# Side-chain swaps in a nanobody against Lon protease

The target is the ATP-dependent Lon protease of Methylobacterium, possibly a single domain of it.

Target sequence: MNQLRLNVDLCDLAPTFRLWRHDIVHEADTAVALAAIAGGCEPSPETLARAPVLQAWRQTTNWFRQTVLAGIVSEHPTLADGLIRTSALRAIAIDLAWARTSTRFYRLGEPDILDAGAR

Starting nanobody, numbered sequentially along the chain: QVQLVESGGGLVQPGGSLRLSCAASGFTFGNTAFGWYRQAPGKQRELVARFVSPDRTNYADSVKGRFTISGDNAKNTVYLQMNSLKPEDTAVYYCNAEDRYYEYPEDEGGYWGQGTQVTVSS

The predicted pose of the binder on its target:
Amino acid sequence: MNQLRLNVDLCDLAPTFRLWRHDIVHEADTAVALAAIAGGCEPSPETLARAPVLQAWRQTTNWFRQTVLAGIVSEHPTLADGLIRTSALRAIAIDLAWARTSTRFYRLGEPDILDAGAR
Amino acid sequence: QVQLVESGGGLVQPGGSLRLSCAASGFTFGNTAFGWYRQAPGKQRELVARFVSPDRTNYADSVKGRFTISGDNAKNTVYLQMNSLKPEDTAVYYCNAEDRYYEYPEDEGGYWGQGTQVTVSS
Repeated sequence: MNQLRLNVDLCDLAPTFRLWRHDIVHEADTAVALAAIAGGCEPSPETLARAPVLQAWRQTTNWFRQTVLAGIVSEHPTLADGLIRTSALRAIAIDLAWARTSTRFYRLGEPDILDAGAR
Repeated sequence: QVQLVESGGGLVQPGGSLRLSCAASGFTFGNTAFGWYRQAPGKQRELVARFVSPDRTNYADSVKGRFTISGDNAKNTVYLQMNSLKPEDTAVYYCNAEDRYYEYPEDEGGYWGQGTQVTVSS
């Protein structure tokens, strides 16, 4: 019987349940984003406008053998402009306009073509 | 709260041994790559060893075969066993931790301890 579900306002879930760790918050946000992408929805222009830009990017691996992006970031909410490594790459647009990592969307500039063949 | 505290540094003669400890509170070992870096006077900080799991470790060529990194999850501690020490191993040694869910500057990733001095001299 689902009476408890009928008596629960979804807007009240925040007062009765809070995500206490940053990794849980990122996992939940990423799960929603990937579900939308899997359903054929690209990120909205508004979502991408808030995303940082990653220029001269290339694929590489982190210490956990996950694929990540390295590149020159700008407009990042917490990191200064400069060379960064992202969290794990989860999705990338076929036209290479954007990528989704475990943390956030990125708008992609031109890849670092000169480095791709040497690695 | 997260914290990295190094200990075990000191003065040792060439050929001697030291064991460095890094007490790592507030970290989840399965989500964290730990490392030891060192910085000699007038030089840039360099990676010495990295620990992801007991069977996933990495070493700088200059220390391979002499140094061993290990982790004890039950004690929240990462160790660096340093054997056959040479004068060129003299440096401040730093513990570092990188969480797999974070984004980092390429040259300053992760959390850092305060460092412990290792001096190898006659």

All structures and effects on binding here are computed, not measured, and reflect how a structure prediction model rates the interface.

## Trial 1: p.Tyr104Thr

Problem: The starting nanobody is the first baseline, the design to beat. What does p.Tyr104Thr in its CDR3 do?

Solution: Predicted affinity decreases sharply, and the baseline stays. Binder Tyr104 forms a backbone-to-backbone hydrogen bond with target Arg85, whereas the variant has no reliable pose. Threonine could make the same bond, so the large ring may help shape the loop.

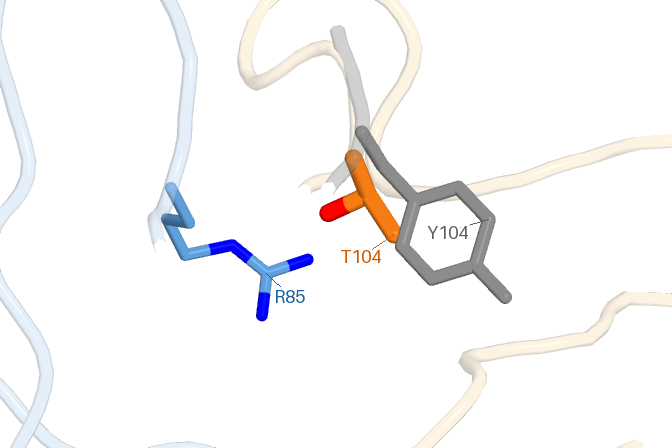
The p.Tyr104Thr swap beside target Arg85, with the old side chain gray, the new one orange and target residues blue. The close-ups each come from a single predicted structure, whose polar contacts are dashed; a bond that most other predictions lack is treated as absent in the text.

## Trial 2: p.Arg50Ile

Problem: How does p.Arg50Ile in CDR2 compare with the baseline?

Solution: It is superior by the score and becomes the baseline. Both side chains rest against target Trp63, but hydrophobic isoleucine probably suits that ring without the cost of burying a charge. The gain comes although binder Arg56 loses its hydrogen bond to the Trp63 backbone.

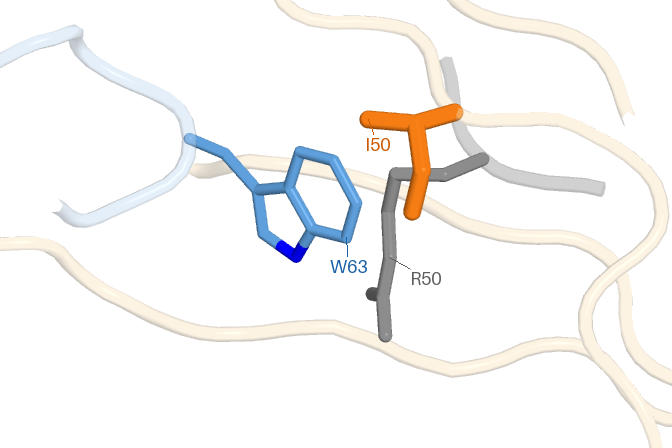
The p.Arg50Ile swap beside target Trp63.

## Trial 3: p.Thr32Tyr, p.Tyr101Ser and p.Glu103Val

Problem: What follows from p.Thr32Tyr in CDR1 with p.Tyr101Ser and p.Glu103Val in CDR3?

Solution: The predicted effect is strongly negative, so all are discarded. No dependable pose emerges. In the baseline, binder Tyr101 hydrogen-bonds to target Glu27, while binder Glu103 bonds to target His76 and Tyr106 and pairs with target Arg104. Serine lacks the reach and valine the polarity, but the swaps' effects cannot be separated here.

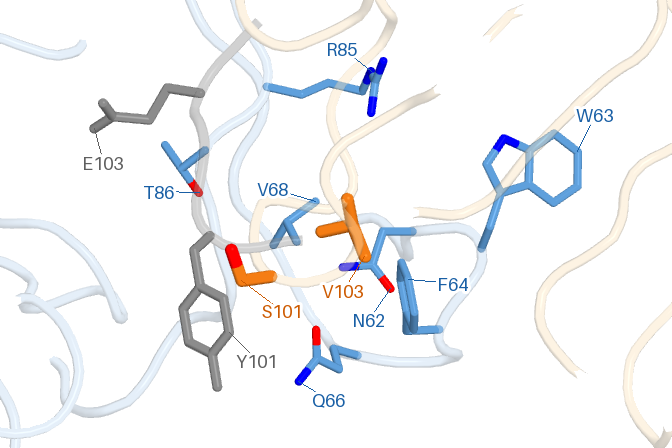
The p.Glu103Val and p.Tyr101Ser variant laid onto the earlier pose, with target Trp63, Phe64, Arg85 and Thr86.

## Trial 4: p.Thr32Tyr

Problem: What does p.Thr32Tyr do alone?

Solution: It is predicted to diminish binding greatly and is dropped. Binder Thr32 only grazes target Phe64, yet tyrosine leaves the complex without a credible pose. The ring may crowd the site or disturb CDR1. This swap could by itself account for the previous result.

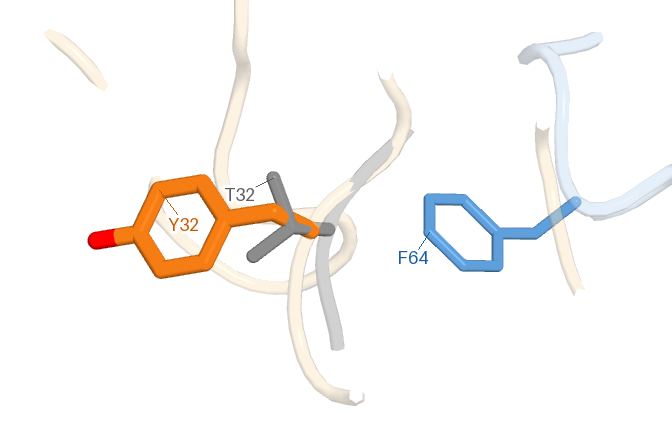
The p.Thr32Tyr variant laid onto the earlier pose, with target Phe64.

## Trial 5: p.Glu103Tyr, p.Tyr104Leu and p.Glu106Ile

Problem: How does CDR3 respond to p.Glu103Tyr, p.Tyr104Leu and p.Glu106Ile?

Solution: Predicted affinity is much lower, and the baseline holds. The model cannot place this variant reliably. Binder Glu103 and Glu106 had salt bridges to target Arg104 and Arg85, respectively, which neutral replacements cannot form. The ring at binder position 104 goes too, so the cause is unresolved.

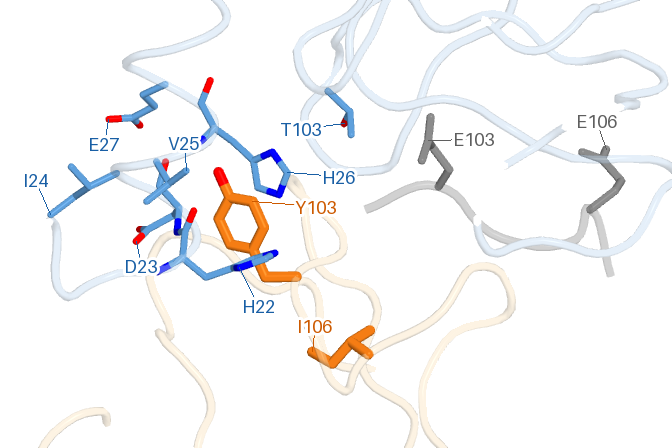
The p.Glu103Tyr and p.Glu106Ile swaps laid onto the earlier pose, with target His22 through Glu27 and Thr103.

## Trial 6: p.Thr32Tyr, p.Arg56Thr and p.Glu103Ala

Problem: What happens when p.Thr32Tyr accompanies p.Arg56Thr in CDR2 and p.Glu103Ala?

Solution: The variant is far inferior by the score and is set aside. Its pose is uncertain. Removing binder Arg56 might ease repulsion from target Arg65, while alanine at binder position 103 forfeits the acid's bonds. With tyrosine already damaging at binder position 32, neither of these other swaps can be judged.

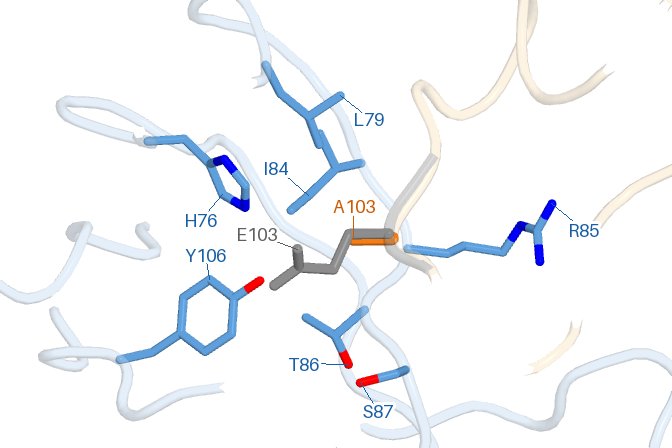
The p.Glu103Ala swap with target His76, Arg85, Thr86, Ser87 and Tyr106.

## Trial 7: p.Val52Ala, p.Tyr102Leu and p.Glu106Asp

Problem: What comes of shortening side chains with p.Val52Ala in CDR2 and p.Tyr102Leu and p.Glu106Asp in CDR3?

Solution: Predicted affinity decreases steeply, leaving the baseline unchanged. Binder Val52 lay against target Trp63 and Phe64, but alanine only brushes Phe64. Leucine loosens the contact with target His22. Aspartate keeps the backbone bond to target Leu83 but loses the packing there and the salt bridge to target Arg85. These losses apparently outweigh new packing of binder Tyr101 against target His26.

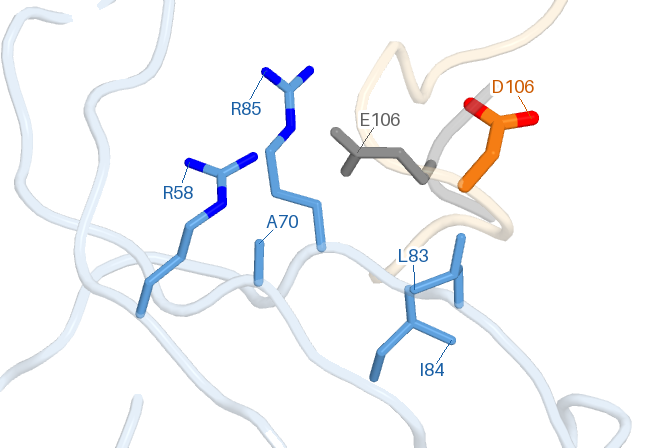
The p.Glu106Asp swap with target Arg58, Leu83, Ile84 and Arg85.

## Trial 8: p.Thr28Ser, p.Tyr101Leu and p.Glu103Pro

Problem: How do p.Thr28Ser in CDR1, p.Tyr101Leu and p.Glu103Pro fare together?

Solution: The predicted effect is heavily negative, and none is kept. No convincing pose remains. Binder Thr28 has no lasting target contact, so the CDR3 swaps are likelier causes: leucine cannot hydrogen-bond to target Glu27, and proline removes the acid while constraining the backbone.

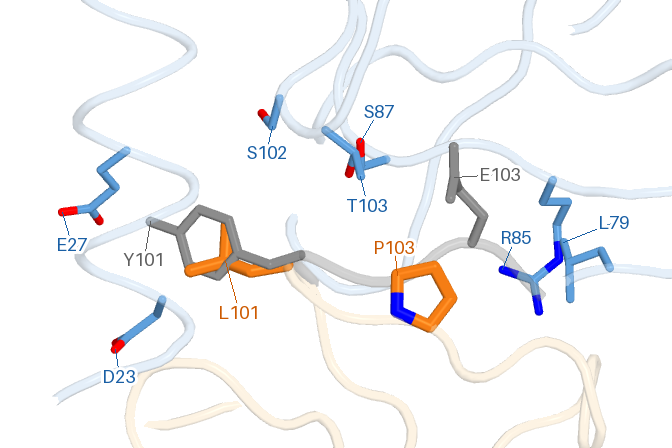
The p.Glu103Pro and p.Tyr101Leu swaps laid onto the earlier pose, with target Asp23, Glu27, Arg85 and Thr103.

## Trial 9: p.Glu103Asp

Problem: What does shortening a CDR3 acid with p.Glu103Asp do?

Solution: It is predicted to boost binding and joins the baseline. Aspartate keeps the hydrogen bonds to target His76 and Tyr106 and the salt bridge to target Arg104. It gives up packing on target Thr103 and Arg104, but settles against His76 and bonds to the backbone of target Ser87. The shorter acid seems to fit this polar pocket better.

Elsewhere, binder Arg56 gains a bond to the backbone of target Phe64, binder Tyr101 loses its backbone bond to target Thr103, and binder Glu106 loses its salt bridge to target Arg85.

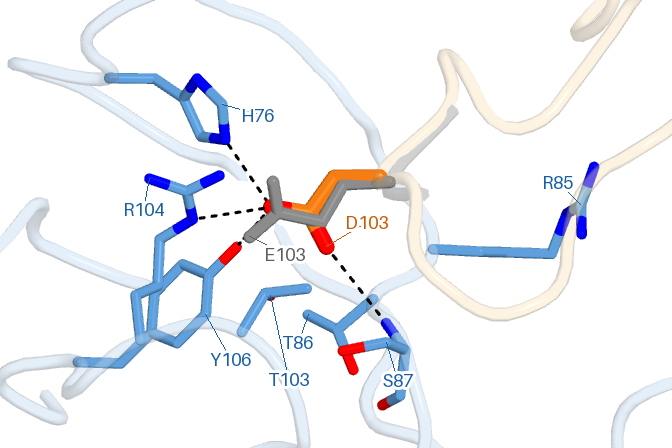
The p.Glu103Asp swap with target His76, Ser87, Arg104 and Tyr106.

## Trial 10: p.Tyr102Phe, p.Asp103Ser and p.Tyr104Phe

Problem: What is the effect of p.Tyr102Phe, p.Asp103Ser and p.Tyr104Phe in CDR3?

Solution: Predicted affinity is far lower, so the baseline stands. The phenylalanines preserve the packing on target His22 and the backbone bond to target Arg85. Serine retains the bond to target Tyr106 but loses target His76, Ser87 and Arg104, making it the likeliest cause, though it is not tested alone. Binder Asn58 also leaves target Trp63, and binder Glu106 loses a salt bridge to target Arg58.

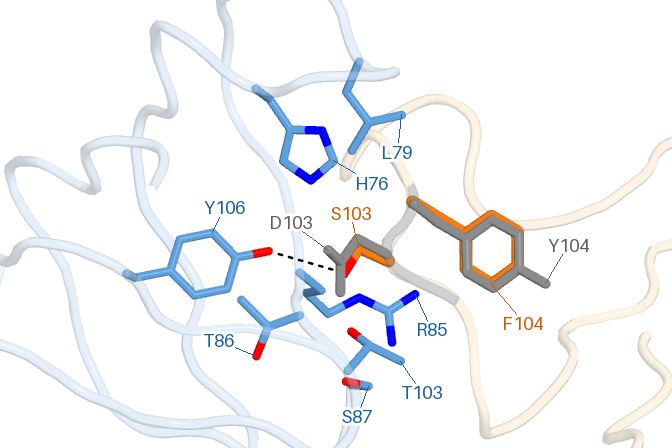
The p.Asp103Ser and p.Tyr104Phe swaps with target His76, Arg85, Ser87 and Tyr106.

## Trial 11: p.Asp99Tyr

Problem: How does an added CDR3 ring, p.Asp99Tyr, affect the design?

Solution: The result is much inferior by the score and is not retained. Binder Asp99 skims target His22, and tyrosine merely skims target Phe64 instead. Meanwhile, binder Asn31 loses its hydrogen bond to target Asp23, and binder Tyr101 leaves target Ser102. The aspartate may help position the neighbouring loops.

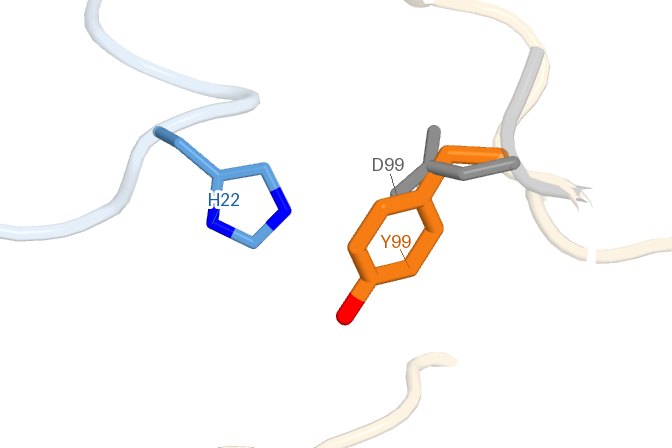
The p.Asp99Tyr swap with target His22.

## Trial 12: p.Thr28Arg, p.Ile50Leu and p.Asp103Asn

Problem: What results from p.Thr28Arg, p.Ile50Leu and p.Asp103Asn, spread across the CDRs?

Solution: The set is predicted to diminish binding severely and is dropped. There is no trustworthy pose. The new arginine could repel target Arg21, leucine alters the shape facing target Trp63, and asparagine lacks the charge that pairs with target Arg104. Any of these could contribute.

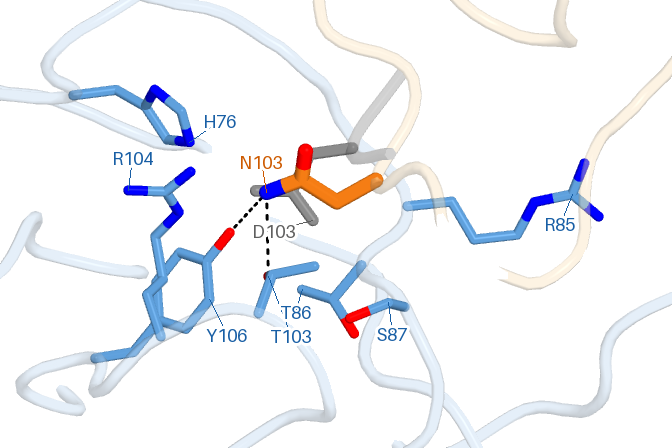
The p.Asp103Asn swap with target His76, Ser87, Arg104 and Tyr106.

## Trial 13: p.Tyr101Arg

Problem: What does a positive charge from p.Tyr101Arg in CDR3 do?

Solution: Predicted affinity decreases greatly, and tyrosine stays. Binder Tyr101 lies against target Asp23, Glu27 and Ser102 and hydrogen-bonds to Glu27. Arginine looks complementary to those acids, yet yields no reliable pose. The site seems to depend more on a flat ring with a well-placed hydroxyl than on opposite charge.

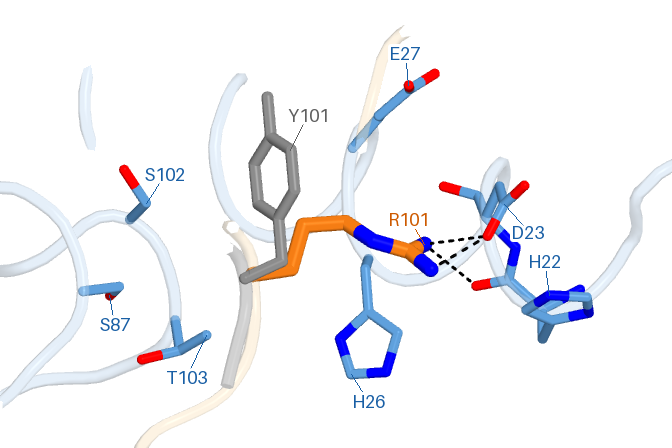
The p.Tyr101Arg swap with target Asp23, Glu27 and Ser102.

## Trial 14: p.Tyr102Arg, p.Tyr104Trp and p.Pro105Phe

Problem: How does CDR3 fare with p.Tyr102Arg, p.Tyr104Trp and p.Pro105Phe?

Solution: Predicted affinity is higher, and the whole set enters the baseline. Arginine still rests on target His22, and tryptophan keeps the backbone bond to target Arg85. Phenylalanine extends proline's contact with target Leu79 to the hydrophobic Ala80 and Ile84, while binder Asp103 stops packing on target Thr86. This trial alone cannot assign the gain to any one swap.

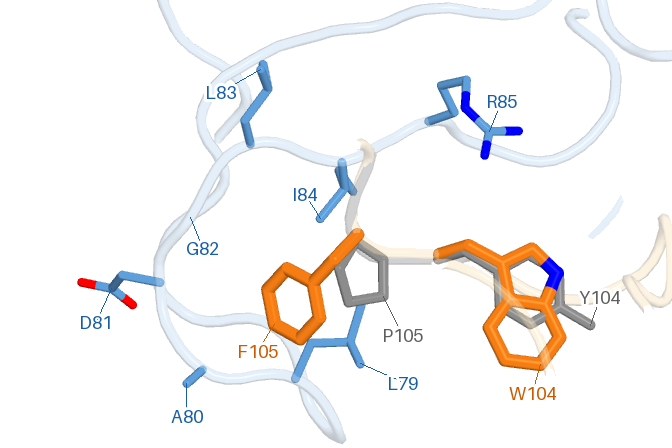
The p.Pro105Phe and p.Tyr104Trp swaps with target Leu79, Ala80, Ile84 and Arg85.

## Trial 15: p.Tyr101Gly

Problem: What happens when p.Tyr101Gly removes a CDR3 side chain entirely?

Solution: The predicted effect is sharply negative, so the baseline remains. Binder Tyr101 now also makes a backbone hydrogen bond to target His22. Glycine could keep that, but cannot replace the ring's packing or its bond to target Glu27, and may loosen the loop. The model finds no settled pose.

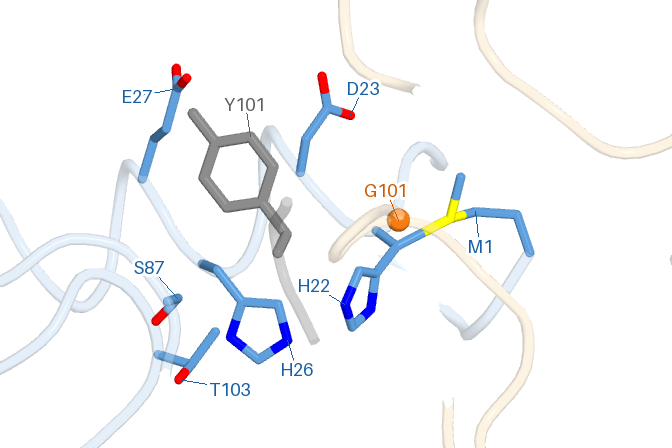
The p.Tyr101Gly variant laid onto the earlier pose, with target His22, Asp23 and Glu27.

## Trial 16: p.Tyr101Arg

Problem: What does p.Tyr101Arg do in the remodelled CDR3?

Solution: It is again far inferior by the score and is discarded. The pose is once more unreliable. Seeing this with different binder neighbours strengthens the inference that target Asp23 and Glu27 favor the tyrosine's shape and hydroxyl.

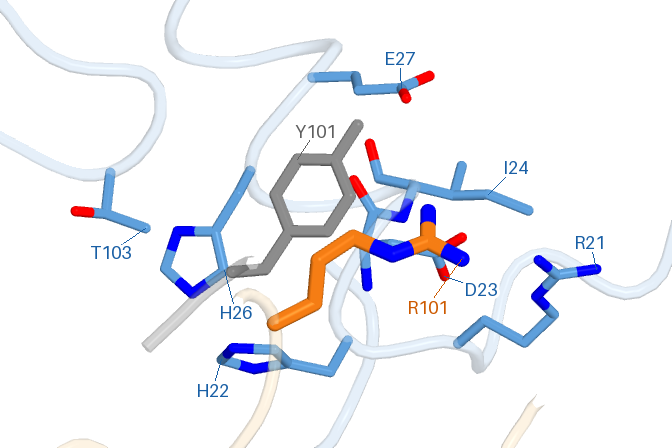
The p.Tyr101Arg variant laid onto the earlier pose, with target His22, Asp23, His26 and Glu27.

## Trial 17: p.Thr28Gly, p.Gly30Ser and p.Glu98Asp

Problem: What comes of p.Thr28Gly and p.Gly30Ser in CDR1 with p.Glu98Asp in CDR3?

Solution: Predicted affinity is much lower, and the baseline is kept. Binder Glu98 forms a salt bridge with target Arg85 that aspartate seems too short to maintain. The CDR1 positions lose only faint contacts with target Arg21 and Phe64. However, binder Asn31 also loses its bond to target Asp23, and binder Val52 and Asn58 leave target Trp63, so the shorter acid may not be solely responsible.

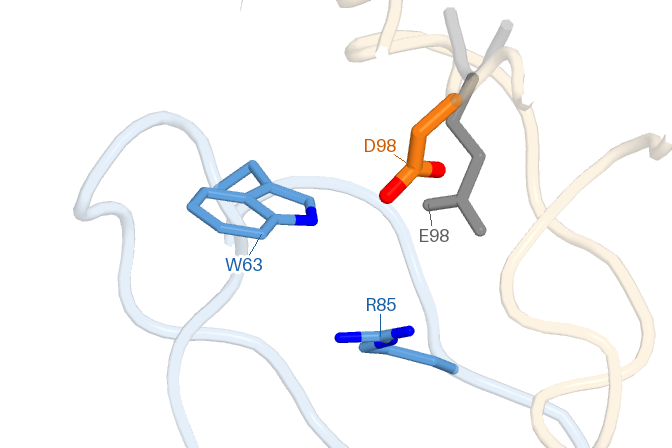
The p.Glu98Asp swap with target Trp63 and Arg85.

## Trial 18: p.Phe105Pro

Problem: What does restoring the original CDR3 proline with p.Phe105Pro do?

Solution: Predicted affinity is essentially unchanged, and the baseline keeps phenylalanine. Proline touches target Leu79 but not Ala80 or Ile84, while binder Asp103 regains its packing on target Thr86. The wider contact evidently adds little, so the gain in trial 14 probably comes from binder Arg102, Trp104 or both.

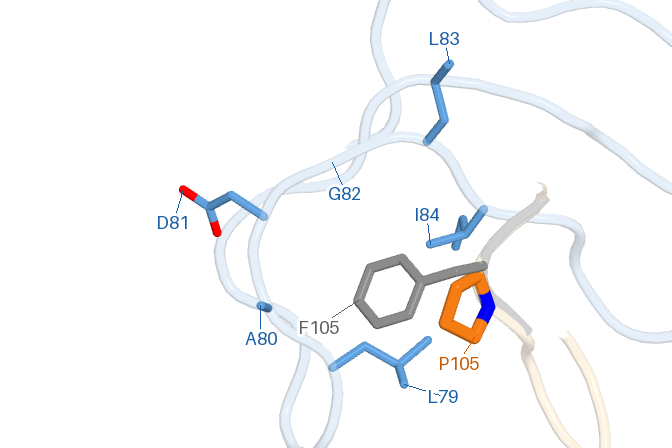
The p.Phe105Pro swap with target Leu79, Ala80 and Ile84.

## The final design and what the target wants

The best design comes from trial 14 and carries p.Arg50Ile, p.Tyr102Arg, p.Glu103Asp, p.Tyr104Trp and p.Pro105Phe. Its predicted affinity is much higher than that of the start, and its interface is modelled with confidence.

Final sequence: QVQLVESGGGLVQPGGSLRLSCAASGFTFGNTAFGWYRQAPGKQRELVAIFVSPDRTNYADSVKGRFTISGDNAKNTVYLQMNSLKPEDTAVYYCNAEDRYRDWFEDEGGYWGQGTQVTVSS

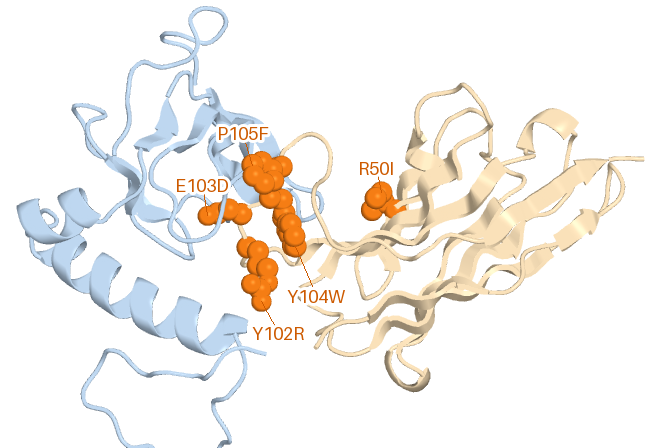
The whole final complex, with the target pale blue, the binder pale orange and side chains that differ from the start as orange spheres.

The predictions favor hydrophobic cover for the target loop bearing Trp63 and Phe64, supplied by binder Ala33, Leu47, Ile50 and Val52. They favor tyrosine at binder position 101 against the helical target residues Asp23 and Glu27, and aspartate at binder position 103 among target His76, Ser87, Arg104 and Tyr106.

Along the target strand from Leu83 to Arg85, the favored design makes backbone bonds through binder Trp104 and Glu106, and reaches Arg85 with the long acids Glu98 and Glu106. A large aromatic residue appears preferred at binder position 104. Binder position 102 accepts arginine or tyrosine against target His22, and position 105 accepts phenylalanine or proline.

On the binder, the predictions argue against tyrosine at 32 or 99, threonine at 104 and replacing Tyr101. Neutralizing position 103 and shortening Val52, Glu98 or Glu106 also look unfavorable, though that evidence comes only from combined swaps.